Biochemist: The target is the master regulator for biofilm formation from Paenibacillaceae: MEHFTNTEMVVREDILAKTKELAQLLTTSTEVQFYQQAERQIATNEHIQTLISAIKKKQKEIVAFEKFDNEVMVKKIEKEIEDLQDELDNIPIVREFQQSQVDINYQLQLVMSVIRDTIADKINVEAGETPPPSTCSE

The starting binder is a nanobody: EVQLVESGGGVVQPGGSLRLSCVASRIAYSGYRMAWYRQTPGNQRDWLATIKLAGTTKYADSVKGRFTVSRDNAKNTVYLQMNSLRPEDTALYYCRDESHDYWGQGTLVTVSS

Predicted starting complex, target first:
């Protein structure tokens, strides 16, 4: 008698080991090293930290006005936050930090697409160009 | 430049639950009005839920009572708790900043019968 089990997928240990090796290699990439350098510079820059603190303070103010349903003040404070955010984003090291996050995400997407394409090519070659329909009732 | 990144999608049986997350990759960013949408192939994106910074929520009738949106402002993260999932909930789920029209890339949820 077949019963439904809650079996979790177990990843093979050799695949996990290779995945850890890939992750280590990725952390040595120029993009990740640049991200770390920028993060350190941001953490020690008083002007940047002052802007971050000002934004966070205004976010707390919005919470208060939202609770009182004061949309006029909410919109006013949203504009003030946007202005502070624009000032922050225009600081070169902040722009570089945010760009490095974009570059890292793009790199990860490329790696994932290579993996997916490799698996798909193997499946399509073995099954032809059109995989069989997956159906239980036919 | 804001990158919203959804996660937590996967395959689940009918009646099951999933929790989706949305994180912004931008310093000090916190979208005042954040929302979840979903899209099935060949259709427009459907609005599901909205949450404001203080936690005020609104839901589409189709998910009210089953889905709960929440946020953790200290982590700059918005969540969608999905309970009592049905096969028709199968879709690509998107996070959106309503004020700036920023969208994530989406996370796939499959509810298989």
């Amino acid at each position: 008698m077949e019963h439904f089990t809650n079996t979790e997928m177990v990843v093979r240990e050799d695949i996990l080991a290779k995945t850890k090796e890939l992750a280590q290699l990725l952390t040595t990439s120029t993009e990740v090293q640049f991200y770390q350098q920028a993060e350190r510079q941001i953490a020690t820059n008083e002007h940047i930290q002052t802007l971050i603190s000002a934004i966070k303070k205004k976010q707390k103010e919005i919470v208060a006005f939202e609770k009182f349903d004061n949309e006029v003040m909410v919109k006013k404070i949203e504009k003030e936050i946007e202005d502070l955010q624009d000032e922050l984003d225009n600081i070169p090291i902040v722009r570089e930090f945010q760009q490095s996050q974009v570059d890292i995400n793009y790199q990860l997407q490329l790696v994932m697409s290579v993996i997916r394409d490799t698996i798909a090519d193997k499946i399509n070659v073995e099954a032809g160009e059109t995989p069989p329909p997956s159906t239980c009732s036919e | 430049e804001v990158q919203l990144v959804e996660s937590g999608g996967g395959v689940v049986q009918p009646g099951g639950s999933l929790r989706l997350s949305c994180v912004a990759s931008r310093i000090a960013y916190s979208g005042y009005r954040m929302a979840w949408y979903r899209q099935t192939p060949g259709n427009q994106r459907d609005w599901l839920a909205t949450i404001k910074l203080a936690g005020t929520t609104k839901y589409a009738d189709s998910v009210k009572g089953r889905f709960t949106v929440s946020r953790d402002n200290a982590k700059n993260t918005v969540y969608l708790q999905m309970n009592s999932l049905r096969p028709e909930d199968t879709a690509l789920y998107y996070c959106r900043d309503e004020s700036h029209d920023y969208w994530g890339q989406g996370t796939l949820v499959t509810v298989s019968s």

Where do they meet?

Structural biologist: On target helices that offer a hydrophobic patch, including I52, I55, V94 and F97, and acidic residues such as E66, E78 and D89. Numbering is sequential along each chain. All structures and binding changes here are computed, with no measurement to confirm them.

Biochemist: The first step is G55H+T56K, in the binder's CDR2. G55 grazes target E66, and T56 hydrogen-bonds to it. Would this hurt the binder's grip?

Structural biologist: No, predicted binding holds steady. H55 finds no lasting contact, while K56 trades the hydrogen bond for a salt bridge to target D69, perhaps an even exchange. The parent sequence, meaning the best so far, stays.

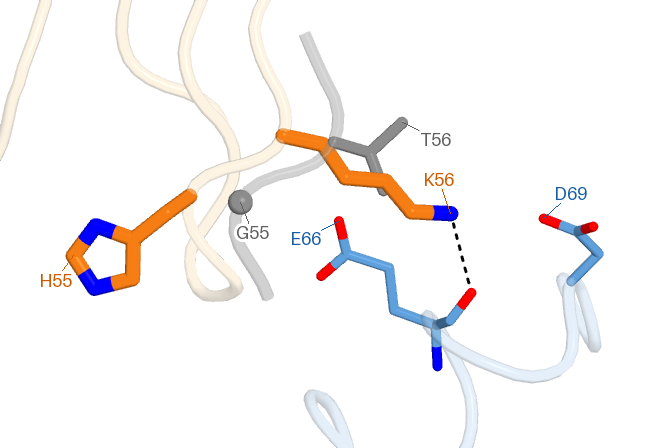
G55H+T56K near target E66 and D69, with old side chains gray, new ones orange and target residues blue. In every panel, a dashed line is a polar contact in that particular model; some don't hold up in repeat predictions, and the text doesn't count them.

Biochemist: In CDR1, R26 touches target Q85 and Q98 and pairs with D89. A28 touches I55, and its backbone bonds to Q59. Would R26K+A28V be an upgrade?

Structural biologist: Yes, a predicted upgrade, and both substitutions carry forward. K26 keeps the salt bridge. V28 reaches target I52 as well as I55 and takes over a backbone bond to Q85 from binder I27. Valine may cover the hydrophobic patch better, though neither substitution is tested alone.

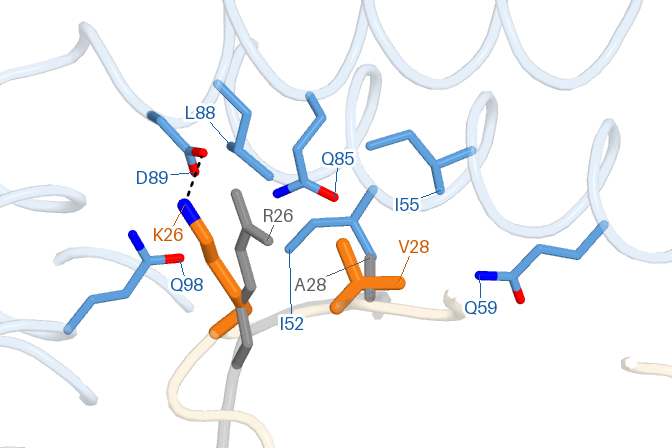
R26K+A28V with target I52, I55, Q85, D89 and Q98.

Biochemist: V28 has those contacts, and binder K52 rests against target E66. Does V28L+K52I disrupt association?

Structural biologist: Yes, severely in the prediction, so the parent sequence stays. The variant has no reliable placement, leaving no contacts to explain why.

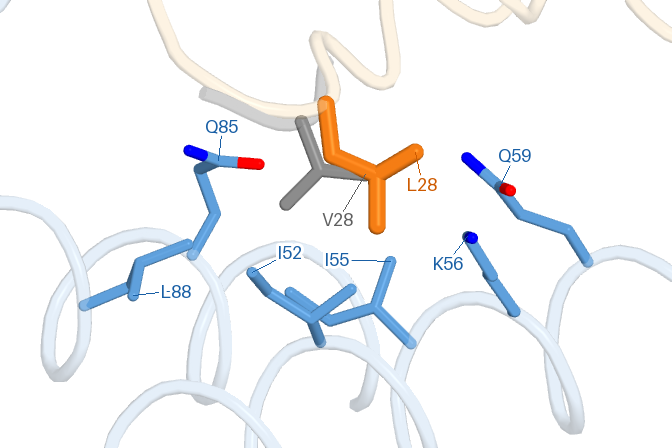
V28L amid target I52, I55, K56, Q59, Q85 and L88.

Biochemist: What does A54G+K58E do? Binder A54 touches target V63 and E66, bonding to E66 through its backbone, while K58 has no regular partner.

Structural biologist: It strengthens predicted binding and becomes the parent sequence. G54 keeps its bond, and binder T56 gains a backbone bond to E66 as Y32 and L53 lose their bonds to it. Glycine may let the loop settle around that carboxylate, but the charge reversal at 58 could also contribute.

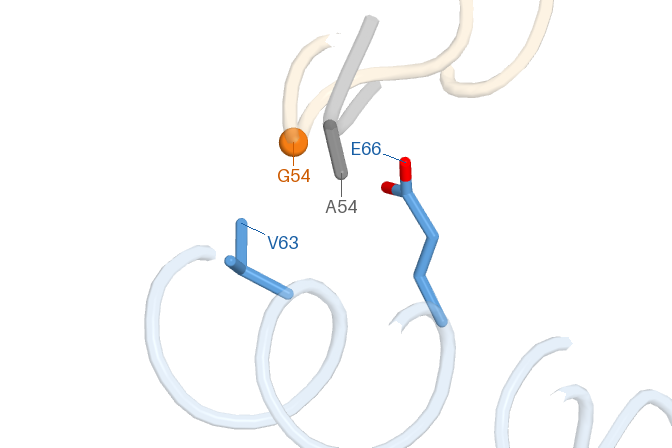
A54G beside target V63 and E66.

Biochemist: Binder K52 leans on target E66, and L53 on Q59, I62 and V63. Might K52R+L53T make a weaker binder?

Structural biologist: Not weaker, just equivalent in the model, so neither is kept. R52 adds salt bridges to target D69 and E71, and T53 still meets I62 and V63. The new charge pairs may barely repay the cost of shedding water.

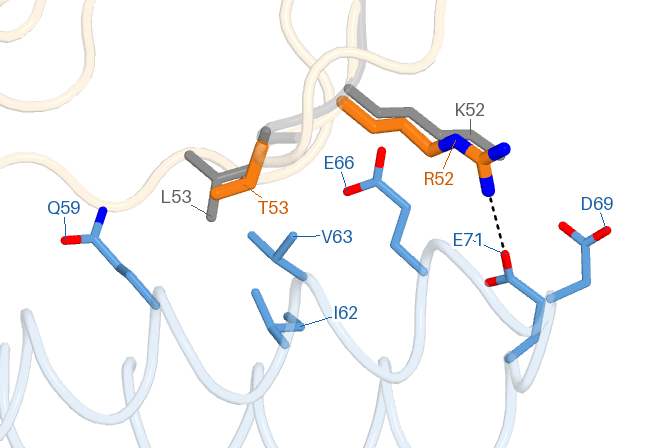
K52R+L53T with target I62, V63, E66, D69 and E71.

Biochemist: How does binding shift, if at all, with L53D+G55N? L53 has those same partners, and G55 only brushes target E66.

Structural biologist: It isn't predicted to shift, and the parent sequence stands. D53 retains only target I62, N55 remains peripheral, and binder S30 and Y32 pick up contacts. Position 53 apparently need not be hydrophobic.

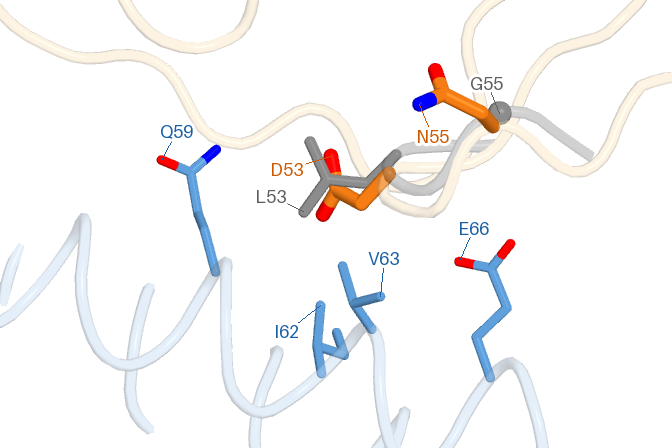
L53D+G55N near target Q59, I62, V63 and E66.

Biochemist: Binder I27 nestles among target I42, I52, V94 and F97, with a backbone bond to Q98. V28 now meets I52, I55 and K56. Would I27T+V28D hurt the grip?

Structural biologist: Yes, predicted binding weakens greatly, and both are dropped. T27 merely skims F97, and D28 keeps only I52. Polar side chains probably suit this greasy surface poorly, and a new salt bridge from binder R33 to target E78 doesn't compensate.

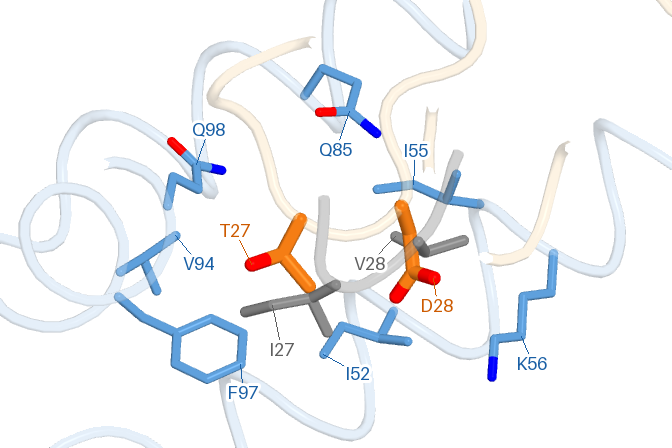
I27T+V28D with target I52, I55, K56, V94 and F97.

Biochemist: Suppose someone swaps in Y29P+T56S. Binder Y29 grazes target Q59, and T56 bonds to E66 through backbone and side chain. An upgrade?

Structural biologist: No, a large predicted downgrade, so the parent sequence stays. P29 meets target I55 and Q85, and S56 keeps the side-chain bond. But the binder moves: K26 loses its salt bridge, and I27 loses target I52 and V94. Proline may distort CDR1, though its effect isn't isolated.

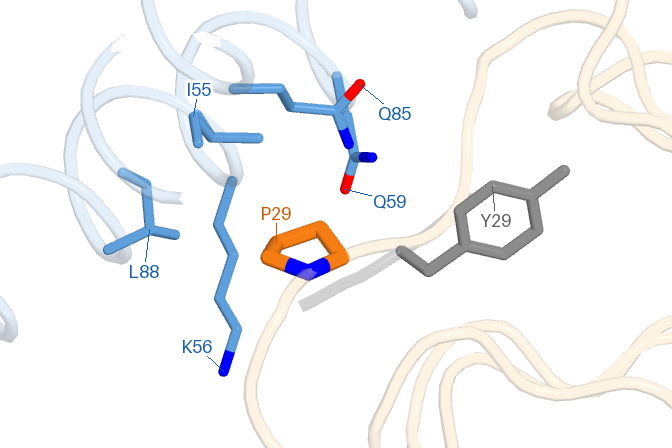
Y29P among target I55, K56, Q59, Q85 and L88.

Biochemist: Binder Y32 lies against target I62, E66, V74 and E78. Does Y32F disrupt association?

Structural biologist: No, modelled association is promoted, and F32 joins the parent sequence. The pose shifts, placing the ring against target E78, I81 and E82, while binder Y29 gains a backbone bond to Q59. Losing the hydroxyl plausibly lets the ring settle on isoleucine and the glutamates' nonpolar stems.

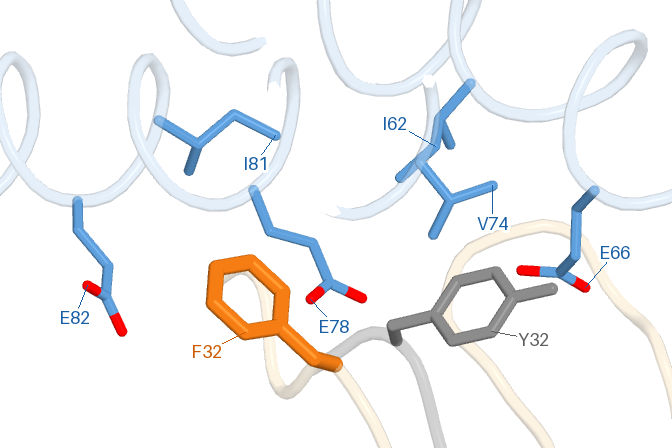
Y32F with target I62, E66, V74, E78, I81 and E82.

Biochemist: What does K52Y+G54V do? Binder K52 touches target E66, and G54's backbone bonds to it.

Structural biologist: It sharply weakens predicted binding and is discarded. No trustworthy pose emerges, so I can only guess that branched valine or bulky tyrosine upsets the loop around E66.

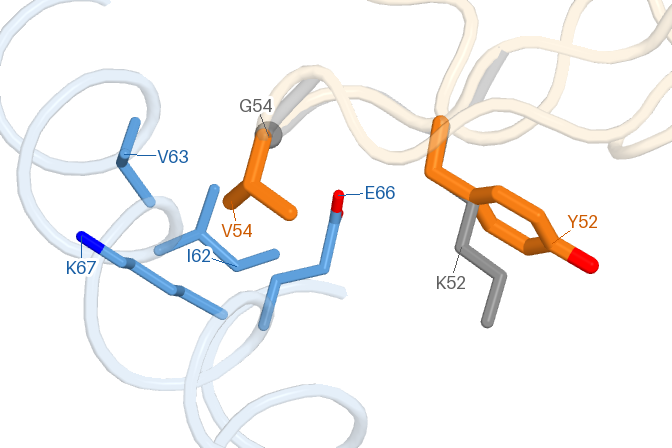
K52Y+G54V laid onto the parent sequence's pose, near target I62, V63, E66 and K67.

Biochemist: I wonder whether Y29F+F32P makes a weaker binder. Y29's backbone bonds to target Q59, and F32 covers E78, I81 and E82.

Structural biologist: Yes, weaker by prediction, so it isn't kept. F29 preserves the backbone bond, but P32 reaches only E78. Losing the ring at 32 seems the likelier cause.

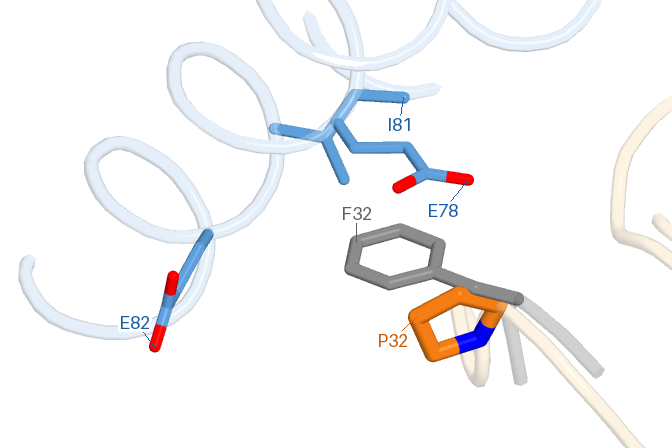
F32P beside target E78, I81 and E82.

Biochemist: Binder T57 has no persistent target contact. How does binding shift with T57I?

Structural biologist: Computed binding doesn't shift, and the parent sequence remains. Isoleucine finds no partner either, which probably explains the indifference.

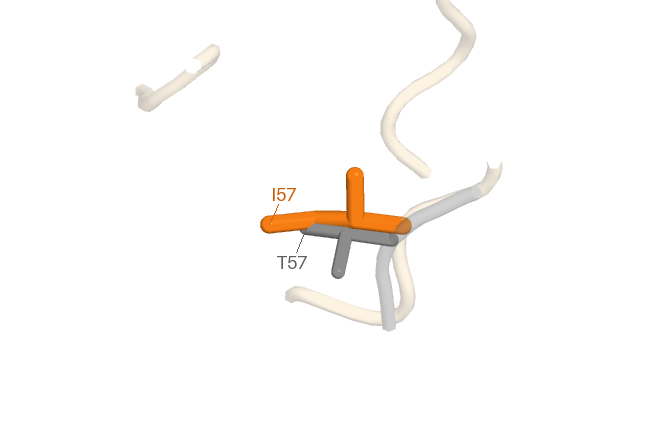
T57I, with no target residue close enough to be drawn.

Biochemist: Would F32L, replacing the ring against target E78, I81 and E82, hurt the grip?

Structural biologist: Yes, it is expected to weaken binding, so F32 stays. Leucine keeps E78 and E82 but misses I81, and binder S25 loses its hydrogen bond to target N105. Hydrophobicity alone seems insufficient without the ring's reach and flat face.

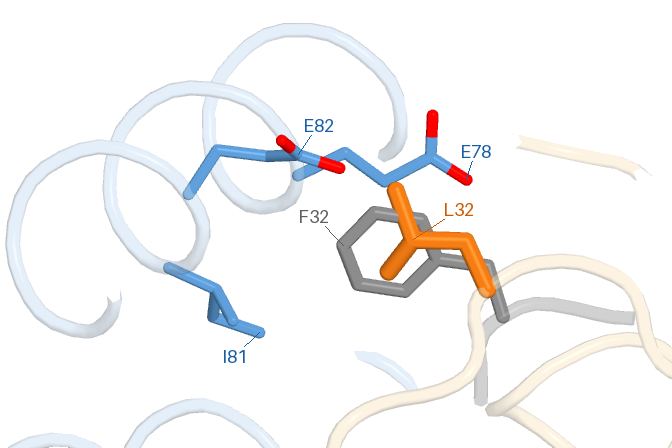
F32L beside target E78, I81 and E82.

Biochemist: Binder S30 hydrogen-bonds to target Q59, and G54's backbone to E66. Would S30P+G54A be an upgrade?

Structural biologist: No, a predicted downgrade, and neither carries forward. P30 touches target Q59 and I81 without the hydrogen bond, and A54 regains V63. Binder Q3 and S25 lose contacts with target N105. Those losses may outweigh the added packing, but I can't assign them to either substitution.

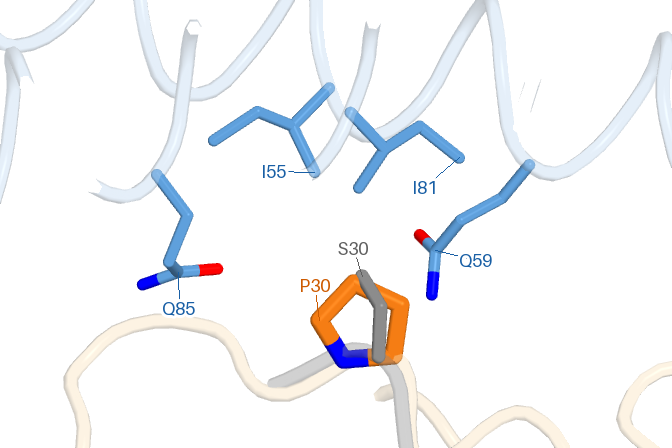
S30P near target I55, Q59, I81 and Q85.

Biochemist: Binder V28 touches target I55 and bonds through its backbone to Q85, while F32 still covers E78, I81 and E82. Does V28N+F32H disrupt association?

Structural biologist: Yes, modelled association is badly disrupted, so the parent sequence holds. N28 moves to target I52 and K56, and H32 touches I62 and hydrogen-bonds to E78, leaving I81 and E82. Both polar replacements probably sacrifice useful nonpolar packing.

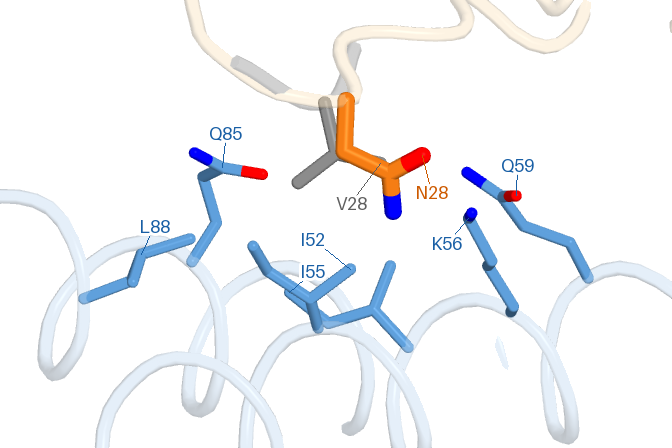
V28N amid target I52, I55, K56, Q59, Q85 and L88.

Biochemist: Which design is best overall?

Structural biologist: The one carrying R26K+A28V+Y32F+A54G+K58E, predicted to bind far better than the start, with a confidently modelled interface: EVQLVESGGGVVQPGGSLRLSCVASKIVYSGFRMAWYRQTPGNQRDWLATIKLGGTTEYADSVKGRFTVSRDNAKNTVYLQMNSLRPEDTALYYCRDESHDYWGQGTLVTVSS

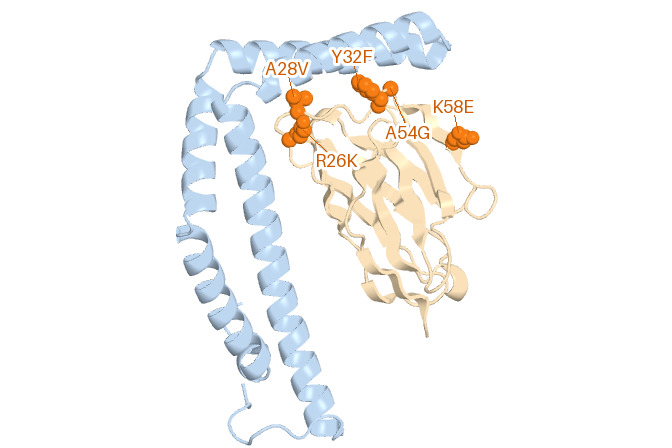
The final complex, with the target pale blue, the binder pale orange and side chains that differ from the start as orange spheres.

Biochemist: So what does this target want from a binder?

Structural biologist: The predictions favor a CDR1 with hydrophobic anchors: I27 against target I42, I52, V94 and F97, valine at 28 on I55, and phenylalanine at 32 across E78, I81 and E82. Polar links surround them, from binder K26 to target D89, from Y29 and S30 to Q59, and from framework Q3 and S25 to N105.

In CDR2, they favor a turn with glycine at 54, whose backbone at 54 to 56 hydrogen-bonds to target E66. Binder positions 53, 55 and 57 tolerate the substitutions tried, and extra salt bridges to target D69 or E71 bring no evident gain.

They disfavor leucine or tyrosine at 32. On the less certain evidence of paired substitutions, they also disfavor polar residues at 27 and 28, prolines in CDR1, and bulky hydrophobic replacements at 28, 52 or 54.